The target is a bacterial DUF3806 domain-containing protein.

Target sequence: MDDQEVKNKIQQMADEAVKRASDNAINLDYTNESVTTVEAILIEMFGDAQDLELTEENYIHMSEVWGAYLGETLIRNLTRGYWDFDEERKAYVVRLNDLSVYFPTEVYQVLKSGLVENVIDLYIDVYNQHSPVPIQL

Starting minibinder: MRRRREEALEKLRASRKSILASYMVEEAARYKNEPGSSPESLEKAKEIIKRIERFEEKRRRKRRRRRRR

All structures and binding effects described here are computed predictions, not measurements.

The first variant, K17R, leaves predicted binding unchanged. In the binder's loop between helices 1 and 2, lysine and arginine alike only graze target N24, so exchanging one positive side chain for another probably matters little. The starting design stays.

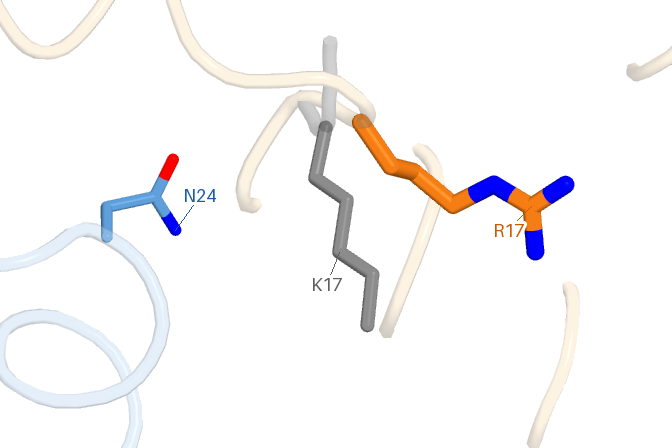
K17R beside target N24, with the old side chain in gray, the new one in orange and target residues in blue. Each close-up shows one of several predicted models, with close polar atoms joined by dashes; the text counts only contacts that most of the models share.

R4H, in helix 1, scores level with the starting design and is not kept. The arginine forms a salt bridge with target D29, hydrogen-bonds to T31 and rests against E33, whereas the shorter histidine only brushes E33, T36 and T37. Those polar contacts appear to be dispensable.

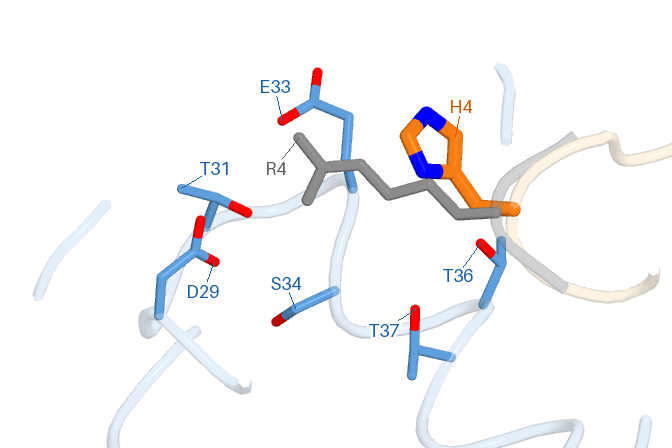
R4H with target D29, T31, E33, S34, T36 and T37.

Combining L9H and E26L brings a large predicted loss. Binder L9 lies against target A40, I43 and E44; the more polar histidine loses E44, as does its neighbor, binder R13. In helix 2, leucine cannot form the salt bridge that E26 makes with target R20. Either change could be responsible, and both are dropped.

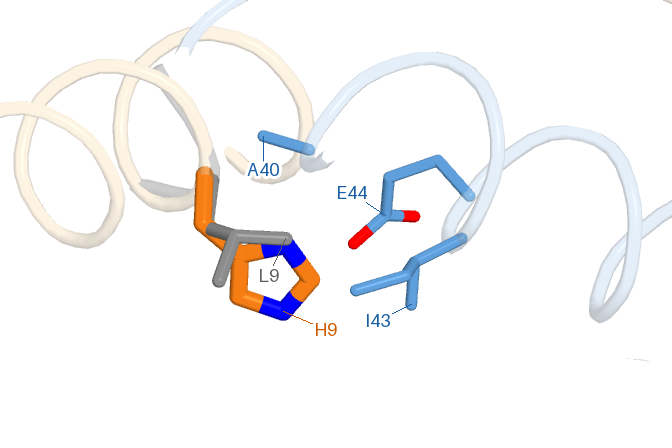
L9H with target A40, I43 and E44.

With L20A, predicted binding is improved. The leucine in helix 2 contacts target D48, A49, L52, L54 and M62, while alanine sits against M45 instead. Binder A21 now reaches target L52, and binder Y23 gains a hydrogen bond to target R20. A smaller side chain may let the helix settle more comfortably. This becomes the best design so far.

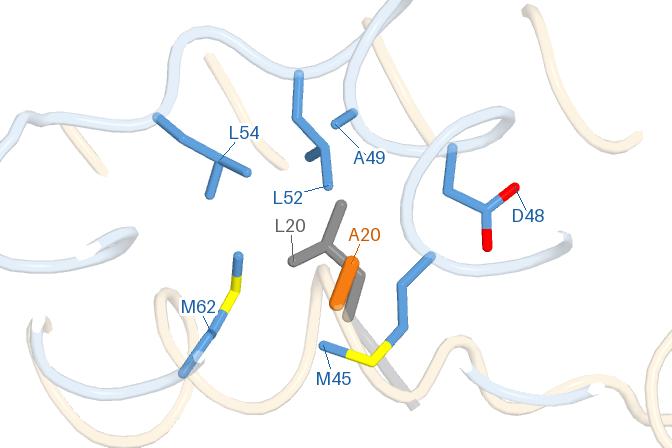
L20A with target M45, D48, A49, L52, L54 and M62.

E26D makes no appreciable difference to predicted binding. Aspartate keeps the salt bridge with target R20 and is no longer close to the like-charged target E16. Either acid seems to serve, and E26 is retained.

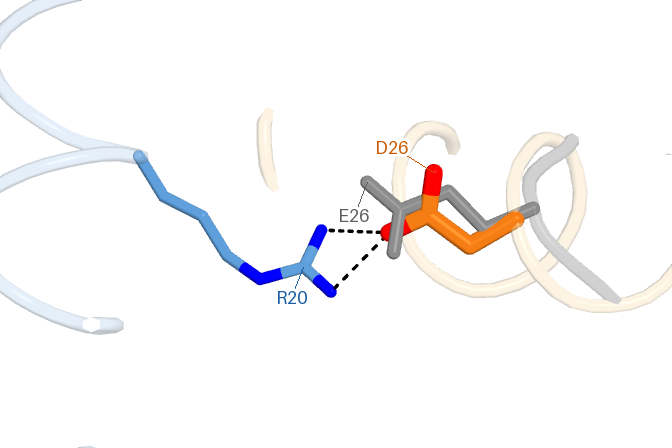
E26D with target R20.

F55V, in helix 3, scores below the best design so far. Valine touches the same target residues as phenylalanine, D48, D51 and L52, but presumably covers them less fully than the ring does. Elsewhere, binder L9 loses target I43 and binder M24 loses L52, although binder R59 gains a salt bridge with D48. F55 stays.

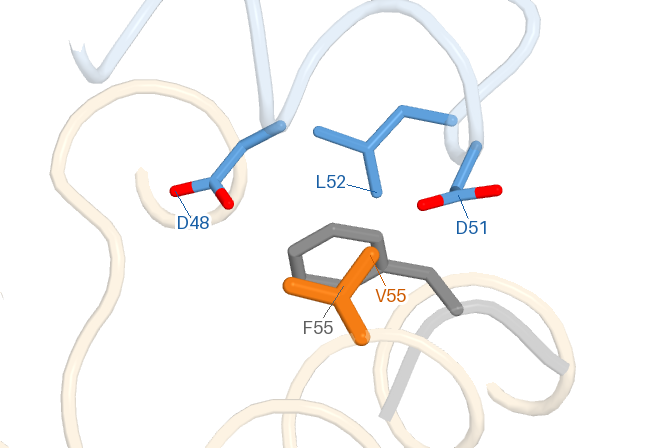
F55V with target D48, D51 and L52.

Predicted binding is unchanged by E27T together with K58R. Threonine preserves the hydrogen bond from helix 2 to target N58 while removing a negative charge near target E57, which now pairs with binder R30. In helix 3, arginine turns K58's contact with target D51 into a salt bridge. These plausible electrostatic benefits yield no net gain, and the pair is not adopted.

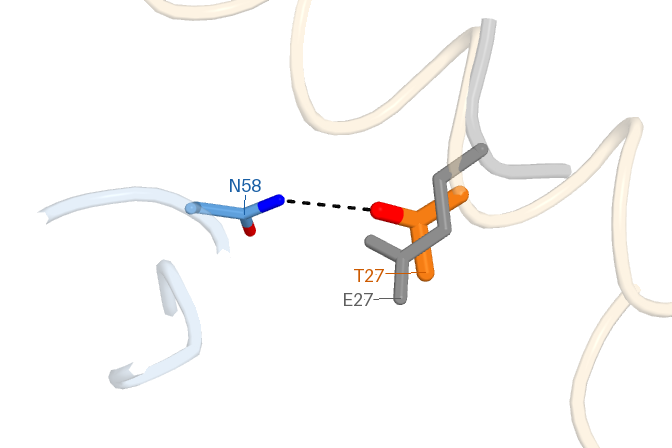
E27T with target N58.

Pairing R5L with E27T gives a predicted gain. Binder R5 lies along target T36 and E39 and forms a salt bridge with the latter; leucine gives that up and nestles against E39 and A40, while binder R4 picks up T36. T27 again holds target N58 without placing an acid beside E57. A nonpolar side chain may suit the surface around A40, but neither change is tested alone, so the gain belongs to the pair. Both join L20A in the best design so far.

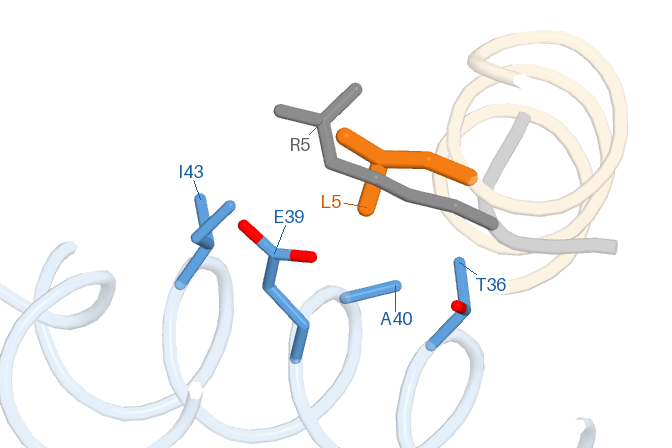
R5L with target T36, E39, A40 and I43.

T27Y with K58R reduces predicted binding. The bulky tyrosine leans on target T55 and loses the hydrogen bond to N58, while binder R58 hydrogen-bonds to the backbone of target D51. Since K58R was part of a neutral pair earlier, tyrosine is the likelier cause, though it is not isolated. Neither change is kept.

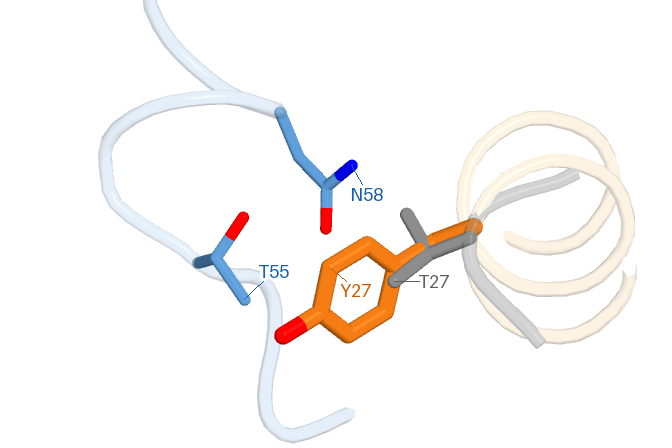
T27Y with target T55 and N58.

The variant carrying R2V and T27H scores far below the best design so far. Binder R2 only skims target E39, and valine makes no lasting contact. Histidine rests against target E57 and hydrogen-bonds to N58 and H61, while binder K11 loses its hold on target A25. The contacts do not readily explain so large a loss, and both changes are discarded.

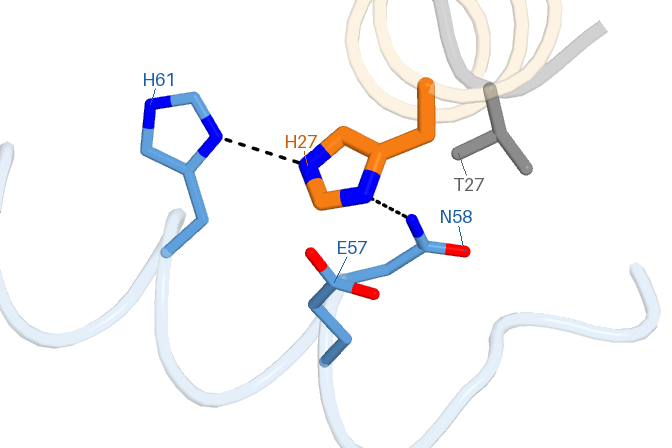
T27H with target E57, N58 and H61.

L12S plus F55L causes a large predicted loss. Binder L12 normally sits among target I26, A40, I41 and E44, and F55 covers D48, D51 and L52. The variant cannot be placed reliably on the target, so its contacts are unknown. A small polar serine would be expected to suit the largely hydrophobic site poorly, but the aromatic ring is removed at the same time. Both changes are set aside.

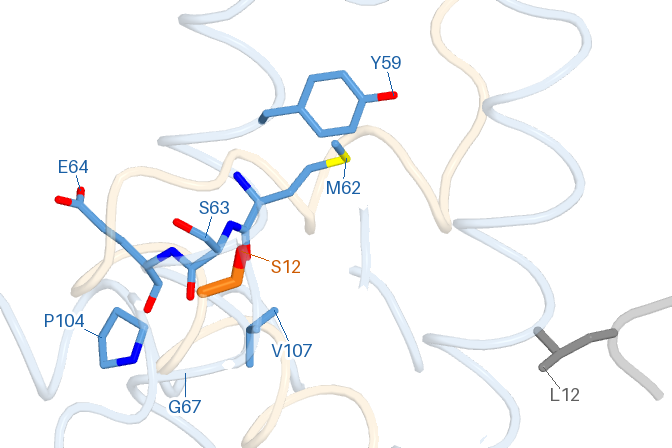
L12S, with the variant laid onto the earlier design's pose, and target Y59, M62, S63, E64, G67, P104 and V107.

K11R and M24A together leave predicted binding about where it was. Binder K11, in helix 1, hydrogen-bonds to the backbone of target A25, whereas arginine only brushes A25 and I26. In helix 2, alanine gives up most of M24's contact with target L52 and L54. Neither interaction seems essential, and the best design so far stands.

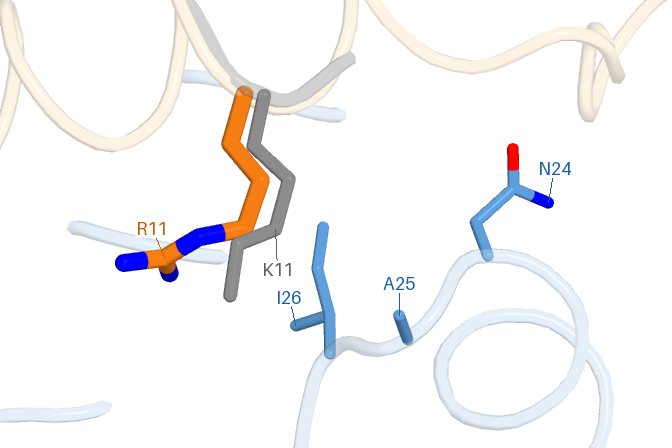
K11R with target N24, A25 and I26.

M24A alone also scores level with the best design so far. Alanine again scarcely reaches target L52 and L54, and, as in the previous variant, binder K62 loses its salt bridge with target D51. The methionine evidently adds little despite its hydrophobic partners, but with no gain from replacing it, it stays.

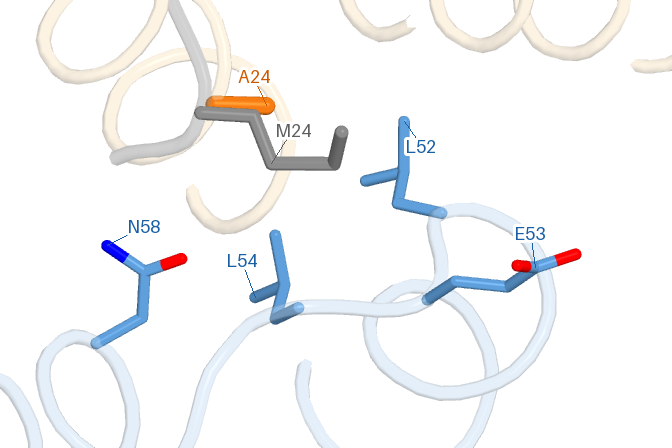
M24A with target L52, E53, L54 and N58.

With L12V and F55Y, predicted binding is sharply reduced. Valine still meets target I26, A40, I41 and E44, and tyrosine keeps the phenylalanine's partners while adding a hydrogen bond to D48. However, binder K11 loses target A25 and binder R4 loses E33. The shorter valine may shift helix 1, or the hydroxyl may fit poorly; the variant cannot separate these possibilities and is not kept.

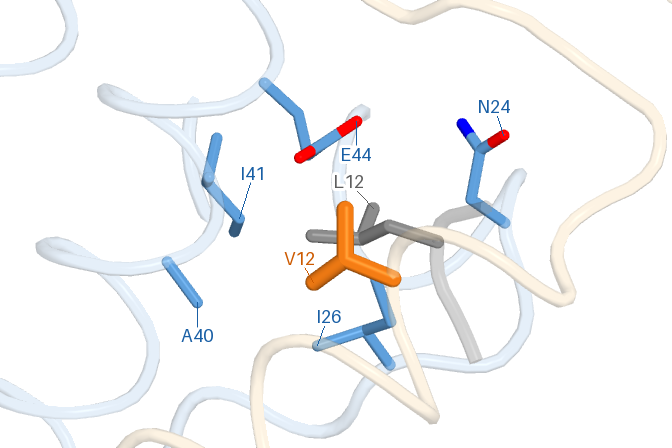
L12V with target N24, I26, A40, I41 and E44.

F55A produces a predicted loss. Alanine still touches target D51 and L52 but no longer reaches D48. Together with F55V, this suggests that the site needs a large side chain to cover it, and phenylalanine remains.

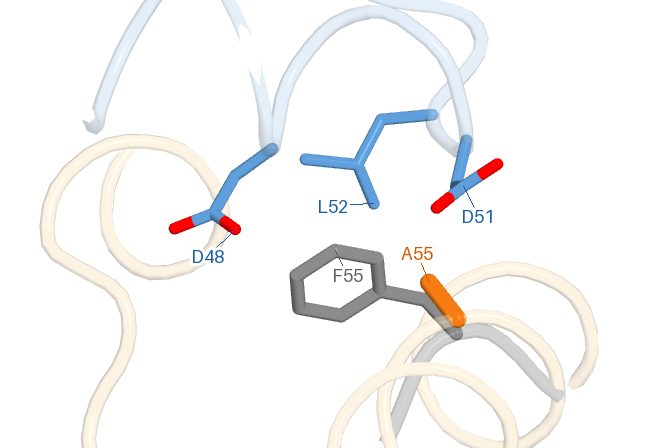
F55A with target D48, D51 and L52.

K11V has no clear effect on predicted binding and is not adopted. Valine cannot make the lysine's hydrogen bond to the backbone of target A25, but it lies against A25 and I26. Nonpolar contact appears to be an adequate substitute here.

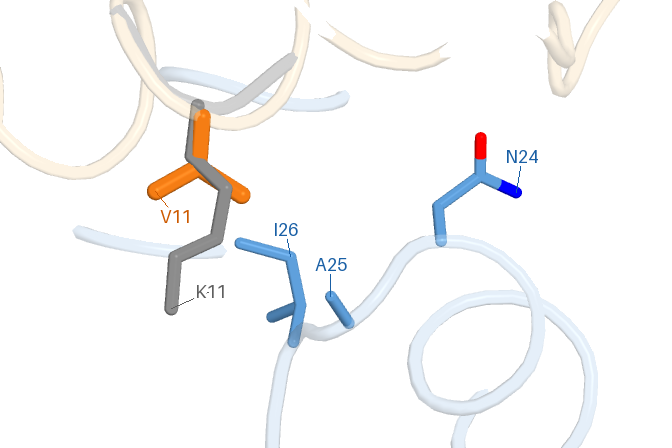
K11V with target N24, A25 and I26.

The best design overall carries R5L, L20A and E27T. It scores above the starting design, and its interface is predicted with confidence.

Final sequence: MRRRLEEALEKLRASRKSIAASYMVETAARYKNEPGSSPESLEKAKEIIKRIERFEEKRRRKRRRRRRR

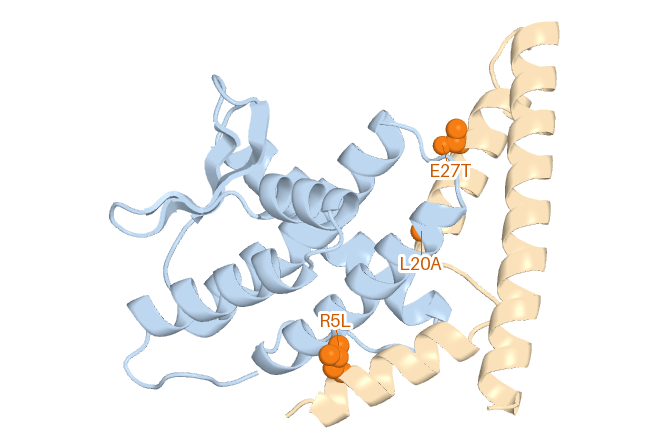
The final complex, with the target in pale blue, the binder in pale orange and the side chains that differ from the start as orange spheres.

On binder helix 1, the predictions favor leucines at positions 5, 9 and 12, facing the target surface formed by I26, E39, A40, I41, I43 and E44. Replacing L9 or L12 accompanies large predicted losses, though always alongside a second change, and the support for L5 also comes from a pair.

On helix 2, they favor alanine over leucine at position 20, next to target M45, the only gain traced to a single change. Binder I19 lies against target N24, I41 and M45, and Y23 engages target R20, H61, M62 and W66, but neither has been varied. Either acid suits position 26, opposite target R20. At position 27, a small, neutral hydrogen-bonding residue such as threonine fits beside target N58 and E57, while tyrosine and histidine appear only in variants with reduced predicted binding.

On helix 3, they favor phenylalanine at position 55, over target D48, D51 and L52, and shrinking it to valine or alanine is best avoided. Binder positions 4, 11, 17 and 24 tolerate the substitutions tried. Added salt bridges and hydrogen bonds do not reliably improve predicted binding on this target, where well-sized nonpolar side chains appear to matter more.